Side-chain edits to a nanobody against an AlpA family phage regulatory protein

The site on this target, an AlpA family phage regulatory protein from the Alteromonas/Salinimonas group, poses a mixed chemical problem. Its two largely helical stretches set aliphatic side chains among small hydroxyl groups, two arginines and a glutamate, so a binder must cover nonpolar surface while accommodating charges of both signs.

Target sequence: MQSSISILKQCEVLEITRQSSTTLWRQVKAGTFSPPIQIGAKATGYIKDEVNAVLTARSIGMPEKELKALVKKLVAQRKERANRLLETIAA

Starting nanobody sequence: QVQLQESGGGLVQAGGSLRLSCAASGNTKRILVMGWYRQAPGKERELVASIFIFGATNYADSVKGRFTISRDNAKNTVYLQMNSLKPEDTAVYYCAASLGFIDYGQLSRPSKYDYWGQGTQVTVSS

Computed backbone of the complex, before any changes:
Amino acid sequence: MQSSISILKQCEVLEITRQSSTTLWRQVKAGTFSPPIQIGAKATGYIKDEVNAVLTARSIGMPEKELKALVKKLVAQRKERANRLLETIAA
Amino acid sequence: QVQLQESGGGLVQAGGSLRLSCAASGNTKRILVMGWYRQAPGKERELVASIFIFGATNYADSVKGRFTISRDNAKNTVYLQMNSLKPEDTAVYYCAASLGFIDYGQLSRPSKYDYWGQGTQVTVSS
Repeated sequence: MQSSISILKQCEVLEITRQSSTTLWRQVKAGTFSPPIQIGAKATGYIKDEVNAVLTARSIGMPEKELKALVKKLVAQRKERANRLLETIAA
Repeated sequence: QVQLQESGGGLVQAGGSLRLSCAASGNTKRILVMGWYRQAPGKERELVASIFIFGATNYADSVKGRFTISRDNAKNTVYLQMNSLKPEDTAVYYCAASLGFIDYGQLSRPSKYDYWGQGTQVTVSS
């Protein structure tokens, strides 16, 4: 699995999805879109692979319950990925 | 500016096969979804199949199991393999492309697509 992470700015996500910022925010609050991460003191972004996973699920009509479960799994994977990296560096 | 060029249409007997091609040219890097629509005389244009740049595909119920959409990223070309053709499949087939995401329930709405080809005739004789 690749260790690199590509980040999208919110404006890039809005362009791809053809959604307003309000709609995107509502989807994040509802748990149907992957939430942004903080990448600096006042900067946030979206993990590209997570955005692609959400859009793939939506493109095949995944039911809302399953989509929420997917998003929870994506967020949980952030911690696991970080833990694996820290273990590699400590080795 | 994206240009779409269909090819591969023609006359075929029922039970036969055809493969349609749609070559995209111009500013193709922003295309997120391509699809095939068809329009029989006196009928509205209907979705046949769609394919997203990340690989997800969708099919109309009437063609599932018989038609396969695929793409060749190197050539910016999308294909529609049509097997077990029926007279009901007779129509003009149009290639369409969108520069933005289209939700599953909206894939059948022609207004969601930004670019269209000129169409290619498919005629299935009984």

Numbering is sequential along each chain and follows no antibody scheme. Residues belong to the binder unless assigned to the target. All structures and effects are computed, and nothing is measured in the laboratory.

In the starting design, Arg30 (CDR1), Asp103 and Asp114 (both CDR3) form salt bridges with target Glu15, Arg58 and Arg18, respectively. Phe52 and Phe54 of CDR2 and Tyr104 of CDR3 lie along the target stretch from Leu55 to Gly61, while Phe101 of CDR3 spans both stretches. Each trial is compared with the parent, the best design so far.

Trial 1. Leucine in place of Phe54, aspartate in place of both Ser98 and Lys112, and serine in place of Tyr104 are strongly disfavored by the calculation. No reliable binding geometry emerges. Removing the rings that cover target Leu55, Thr56 and Ser59 to Gly61 is a plausible cause, although the edits cannot be separated.

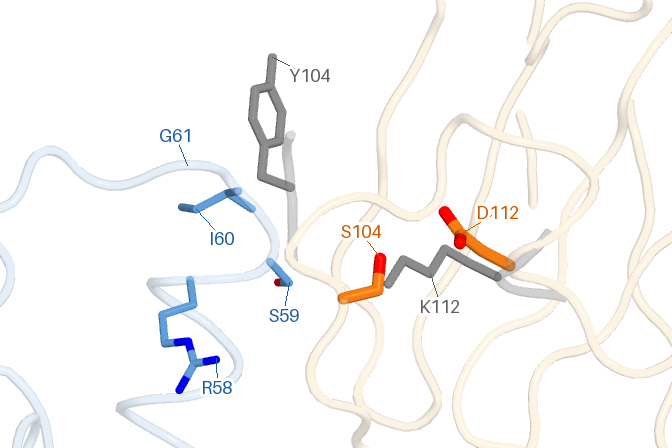
Serine in place of Tyr104 and aspartate in place of Lys112, overlaid on the parent pose near target Arg58 to Gly61, with old side chains gray, new ones orange and target residues blue. The close-ups each come from a single predicted structure, whose polar contacts are dashed; the text follows the consensus of the predictions, so the two can differ.

Trial 2. Glycine in place of both Ala56 and Asp103, tyrosine in place of Phe101 and methionine in place of Tyr104 give a large predicted loss. The binder's placement becomes uncertain. Glycine cannot keep the salt bridge to target Arg58, but two aromatic contacts change as well and may share responsibility.

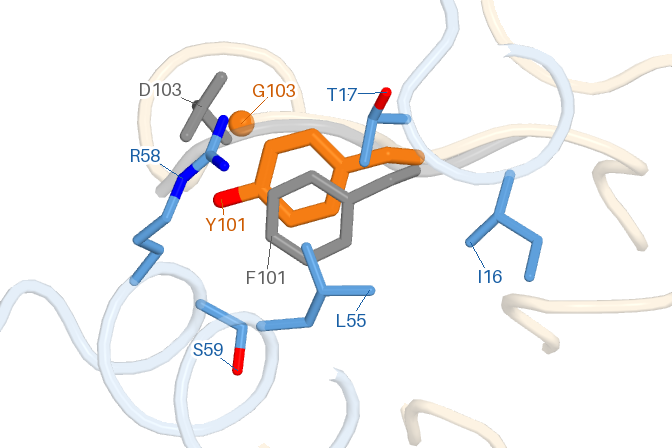
Tyrosine in place of Phe101 and glycine in place of Asp103, with target Ile16, Leu55 and Arg58.

Trial 3. Serine in place of Lys29 is predicted to be neutral. Neither side chain at this CDR1 position engages the target consistently, which suggests that the charge matters little. The parent keeps lysine.

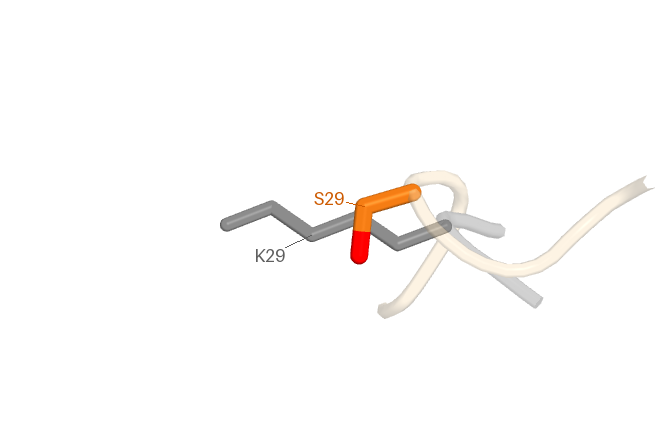
Serine in place of Lys29, with no target residue close by.

Trial 4. With isoleucine in place of Leu32 in CDR1, predicted affinity increases, and the edit is carried forward. Leucine rests against target Ile16 whereas isoleucine only grazes it, so the contacts do not explain the gain. Branching nearer the backbone may help shape the loop.

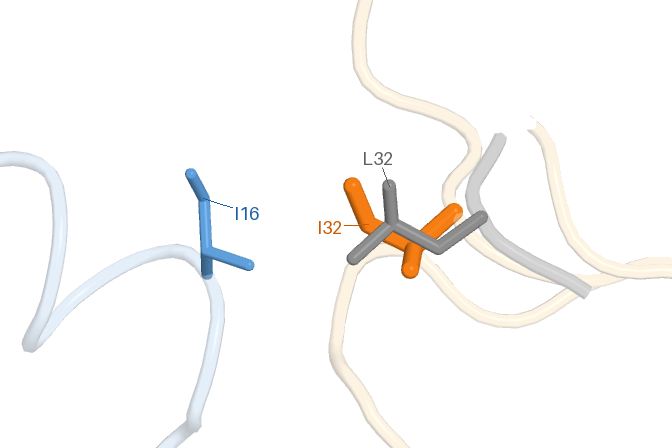
Isoleucine in place of Leu32, beside target Ile16.

Trial 5. Glutamate in place of Asp103 is computed to be highly unfavorable. Aspartate pairs with target Arg58, but the variant has no dependable docked structure. Because the charge is conserved, the extra methylene probably misplaces the carboxylate or disturbs CDR3.

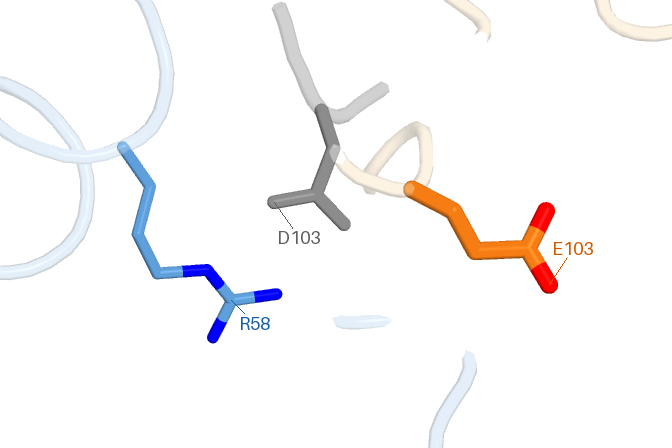
Glutamate in place of Asp103, overlaid on the parent pose near target Arg58.

Trial 6. With glutamine in place of Gly100 in CDR3, predicted affinity decreases. Glycine only brushes target Ile16 and Arg18. Glutamine packs against both and hydrogen bonds to target Arg18 and the backbone of target Glu15, while Phe101 gains packing against target Ile16. These added contacts do not account for the loss, which may reflect the cost of desolvating and ordering a long polar side chain.

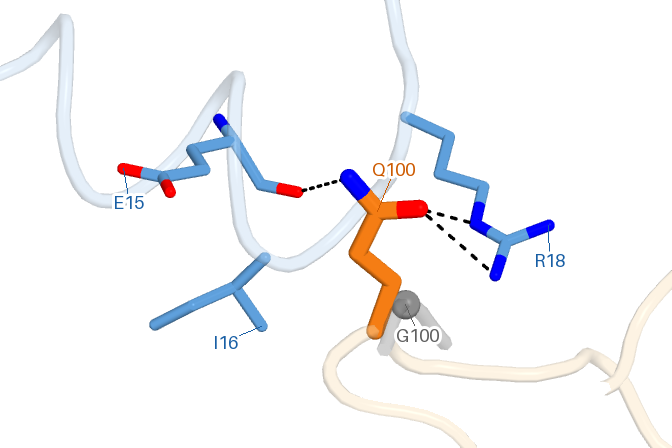
Glutamine in place of Gly100, with target Glu15, Ile16 and Arg18.

Trial 7. Tyrosine in place of Phe54, arginine in place of Thr57, leucine in place of Asn58 and asparagine in place of Ser98 are predicted to be strongly deleterious. The complex is no longer well defined. In the parent, Phe54 covers target Leu55, Thr56 and Ser59, Asn58 hydrogen bonds to the target Ser59 backbone, and Ser98 to target Arg18. Leucine's side chain cannot form such a bond, one of several possible causes.

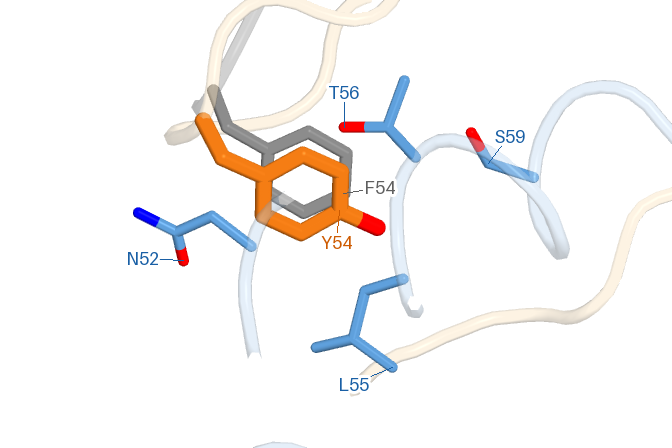
Tyrosine in place of Phe54, with target Asn52, Leu55, Thr56 and Ser59.

Trial 8. Tryptophan in place of Asp114 brings a large predicted loss. A bulky, neutral indole replaces the partner of target Arg18, and no convincing complex forms in the model. Either the missing charge or the added size could be responsible.

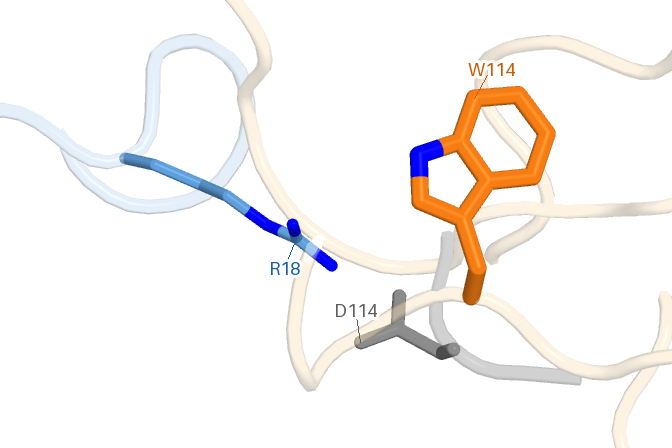
Tryptophan in place of Asp114, overlaid on the parent pose near target Arg18.

Trial 9. Lysine in place of Arg30, serine in place of both Gly100 and Phe101, and phenylalanine in place of Leu107 are heavily disfavored by the calculation. The binder cannot be placed reliably. Loss of the Phe101 ring, which lies against target Thr17, Leu55, Arg58 and Ser59, is a likely contributor, though the partner of target Glu15 also changes.

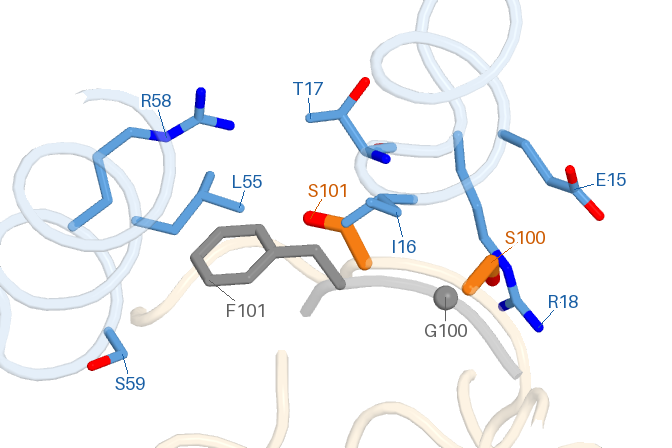
Serine in place of both Gly100 and Phe101, overlaid on the parent pose near target Glu15 to Arg18, Leu55, Arg58 and Ser59.

Trial 10. With serine in place of Arg30, leucine in place of both Ile32 and Phe52, and glycine in place of Tyr104, predicted affinity decreases sharply. The binding mode is unresolved. The edits remove the charge paired with target Glu15 and two rings that meet target Ser59, and any of these losses could matter.

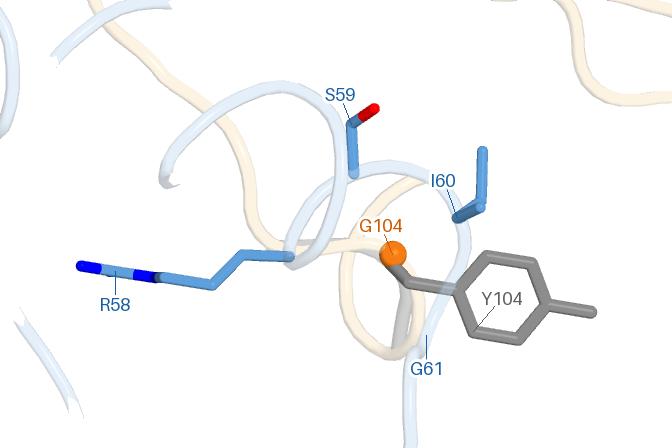
Glycine in place of Tyr104, with target Arg58 to Gly61.

Trial 11. Tyrosine in place of Phe101, now alone, is computed to be very unfavorable. Phenylalanine contacts both target stretches while its backbone hydrogen bonds to that of target Ile16. One added hydroxyl leaves no trustworthy pose, suggesting that this spot lacks the room or a polar partner for it.

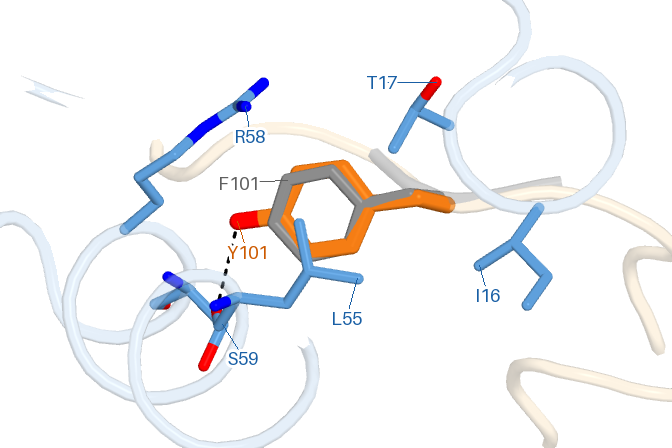
Tyrosine in place of Phe101, with target Ile16, Thr17, Leu55, Arg58 and Ser59.

Trial 12. Proline in place of Gly105 is predicted to be beneficial and joins the parent. Neither residue makes a lasting target contact. Proline restricts backbone rotation, so it may hold the neighboring Asp103 and Tyr104 in a suitable CDR3 conformation.

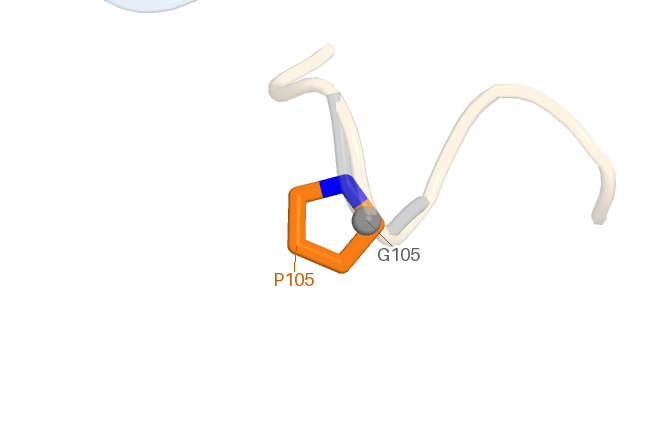
Proline in place of Gly105, with no target residue close by.

Trial 13. Isoleucine in place of Thr28, valine in place of Met34, alanine in place of Gly100 and tryptophan in place of Tyr113 yield a predicted gain, and all four are kept. Alanine packs against target Arg18, which glycine only skims, while Ile32 loses packing against target Ile16. The other edited positions, in CDR1 and CDR3, make no persistent target contact. The new methyl group may help, but its contribution is not isolated.

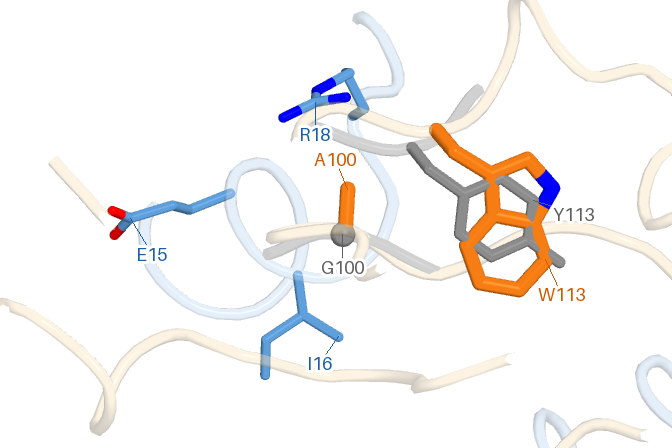
Alanine in place of Gly100 and tryptophan in place of Tyr113, with target Glu15, Ile16 and Arg18.

Trial 14. Serine in place of Asp114 is strongly disfavored by the calculation. The salt bridge to target Arg18 disappears, and serine makes no stable contact instead. Since small serine and large tryptophan both fare poorly, the negative charge appears to be what counts.

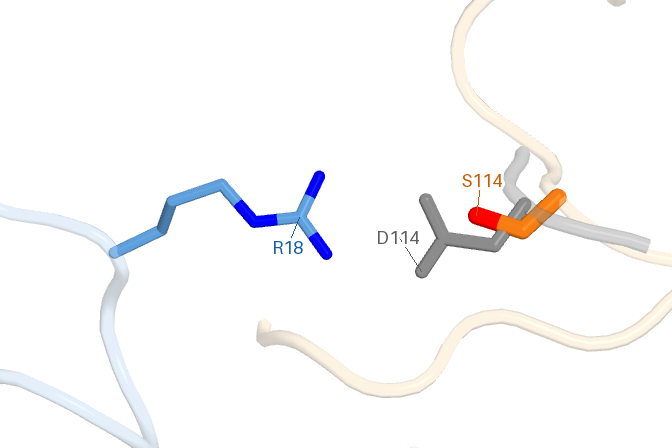
Serine in place of Asp114, with target Arg18.

Trial 15. Glutamine in place of Ala100 produces a large predicted loss. Packing against target Arg18 persists, and the glutamine hydrogen bonds of trial 6 return. Ser98 also bonds to target Arg18, and Phe101 packs against target Ile16. Extra contacts again fail to explain the result, and a small residue seems better suited here.

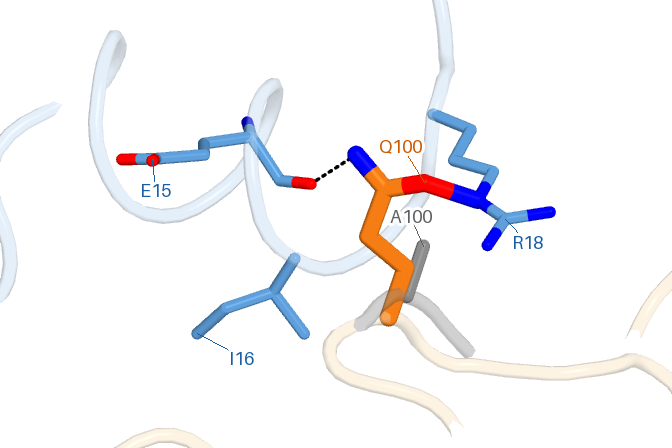
Glutamine in place of Ala100, with target Glu15, Ile16 and Arg18.

Trial 16. Threonine in place of Ile28, leucine in place of Ile32, methionine in place of Val34 and glycine in place of Ala100, all reversions, are predicted to be highly deleterious. Leu32 regains packing against target Ile16, and Phe101 against target Thr17, but position 100 loosens its contact with target Arg18. The replaced residues appear valuable as a group, although their individual shares are unknown.

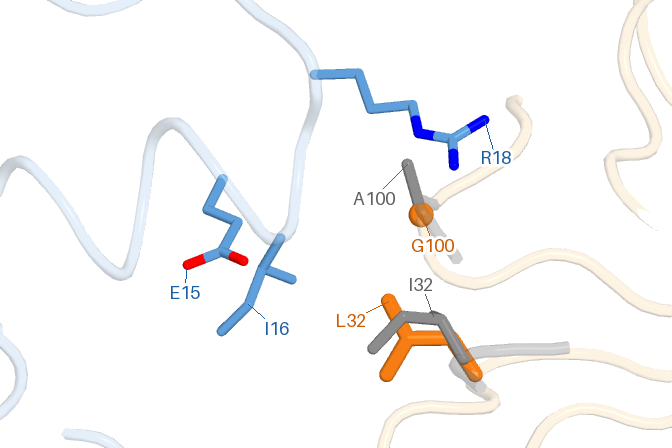
Glycine in place of Ala100 and leucine in place of Ile32, with target Glu15, Ile16 and Arg18.

Trial 17. With glycine in place of both Ala100 and Asp103, phenylalanine in place of Tyr104 and alanine in place of Asp114, predicted affinity decreases steeply. No credible docking is found. Target Arg58 and Arg18 both lose their acidic partners, a likely cause given trials 5 and 14.

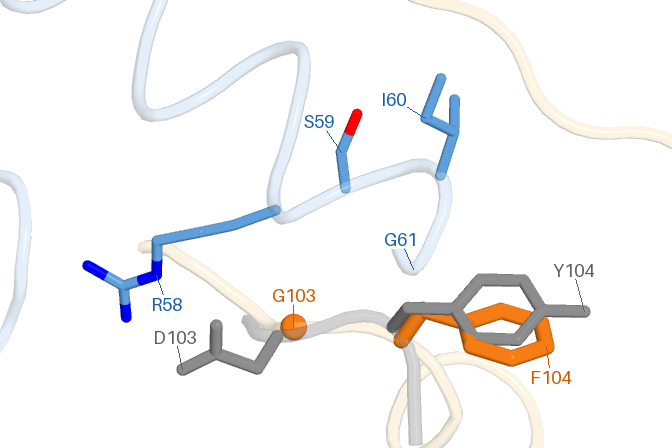
Phenylalanine in place of Tyr104 and glycine in place of Asp103, with target Arg58 to Gly61.

Trial 18. Isoleucine in place of Tyr104 is computed to be unfavorable. It still meets target Ser59 and Ile60, but loses the contact with target Gly61 and the backbone hydrogen bond with target Arg58. Ala56 gains packing against target Ser59, while Asn58 loses its bond to that residue. A shorter, branched side chain seems to cover the helix end less well.

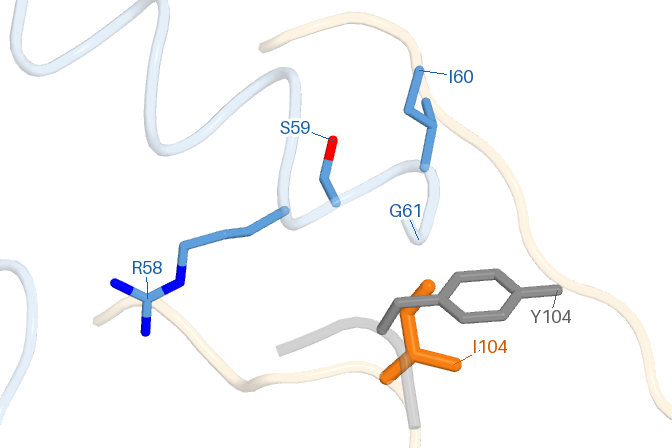
Isoleucine in place of Tyr104, with target Arg58 to Gly61.

Trial 19. Glycine in place of Ala56, tyrosine in place of Leu99, phenylalanine in place of Tyr104 and serine in place of Arg109 give a large predicted loss. Phenylalanine still covers target Ser59 to Gly61 but lacks the backbone bond to target Arg58. Contacts at the other edited positions remain marginal or absent. A shift in CDR3 is possible, and the missing hydroxyl cannot be singled out.

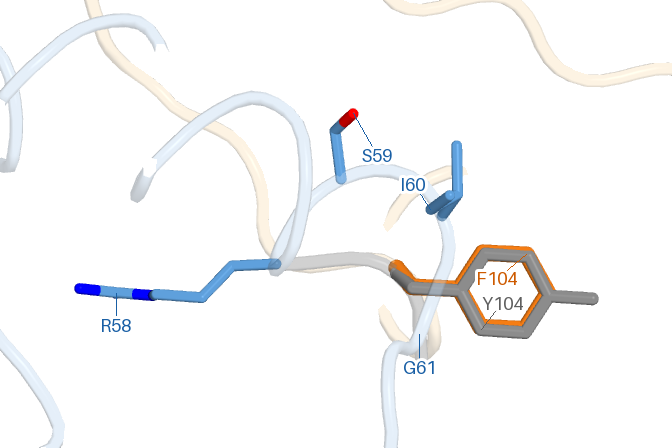
Phenylalanine in place of Tyr104, with target Arg58 to Gly61.

The best design is that of trial 13, with a large predicted gain over the start. It carries Ile28, Ile32, Val34, Ala100, Pro105 and Trp113.

Final sequence: QVQLQESGGGLVQAGGSLRLSCAASGNIKRIIVVGWYRQAPGKERELVASIFIFGATNYADSVKGRFTISRDNAKNTVYLQMNSLKPEDTAVYYCAASLAFIDYPQLSRPSKWDYWGQGTQVTVSS

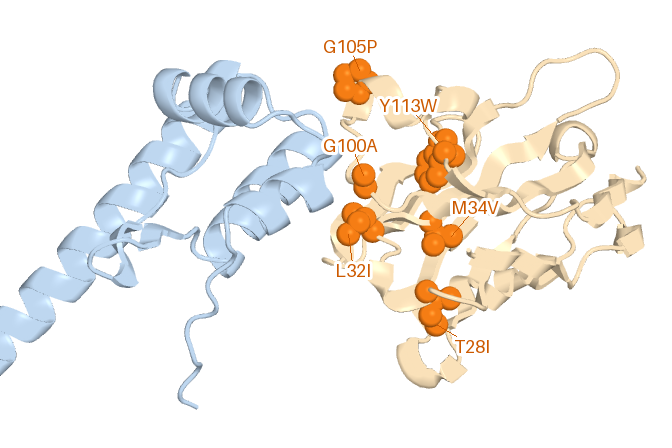
The final complex, with the target pale blue, the binder pale orange and side chains that differ from the start as orange spheres.

Against this target, the predictions favor aromatic packing supported by matched charges. The clearest preferences are phenylalanine at 101 across both target stretches, tyrosine at 104 over the helix end, and aspartates at 103 and 114 facing target Arg58 and Arg18. Arg30 pairs with target Glu15, and Phe52, Phe54 and Asn58 gather around target Ser59, although these are edited only in combination. Predicted gains come from around this core: isoleucine at 32, proline at 105 and a set of edits that includes a small alanine at 100. The calculations argue against adding a hydroxyl at 101, lengthening the acid at 103, removing the charge at 114, and placing isoleucine at 104 or glutamine at 100, even where an edit adds contacts.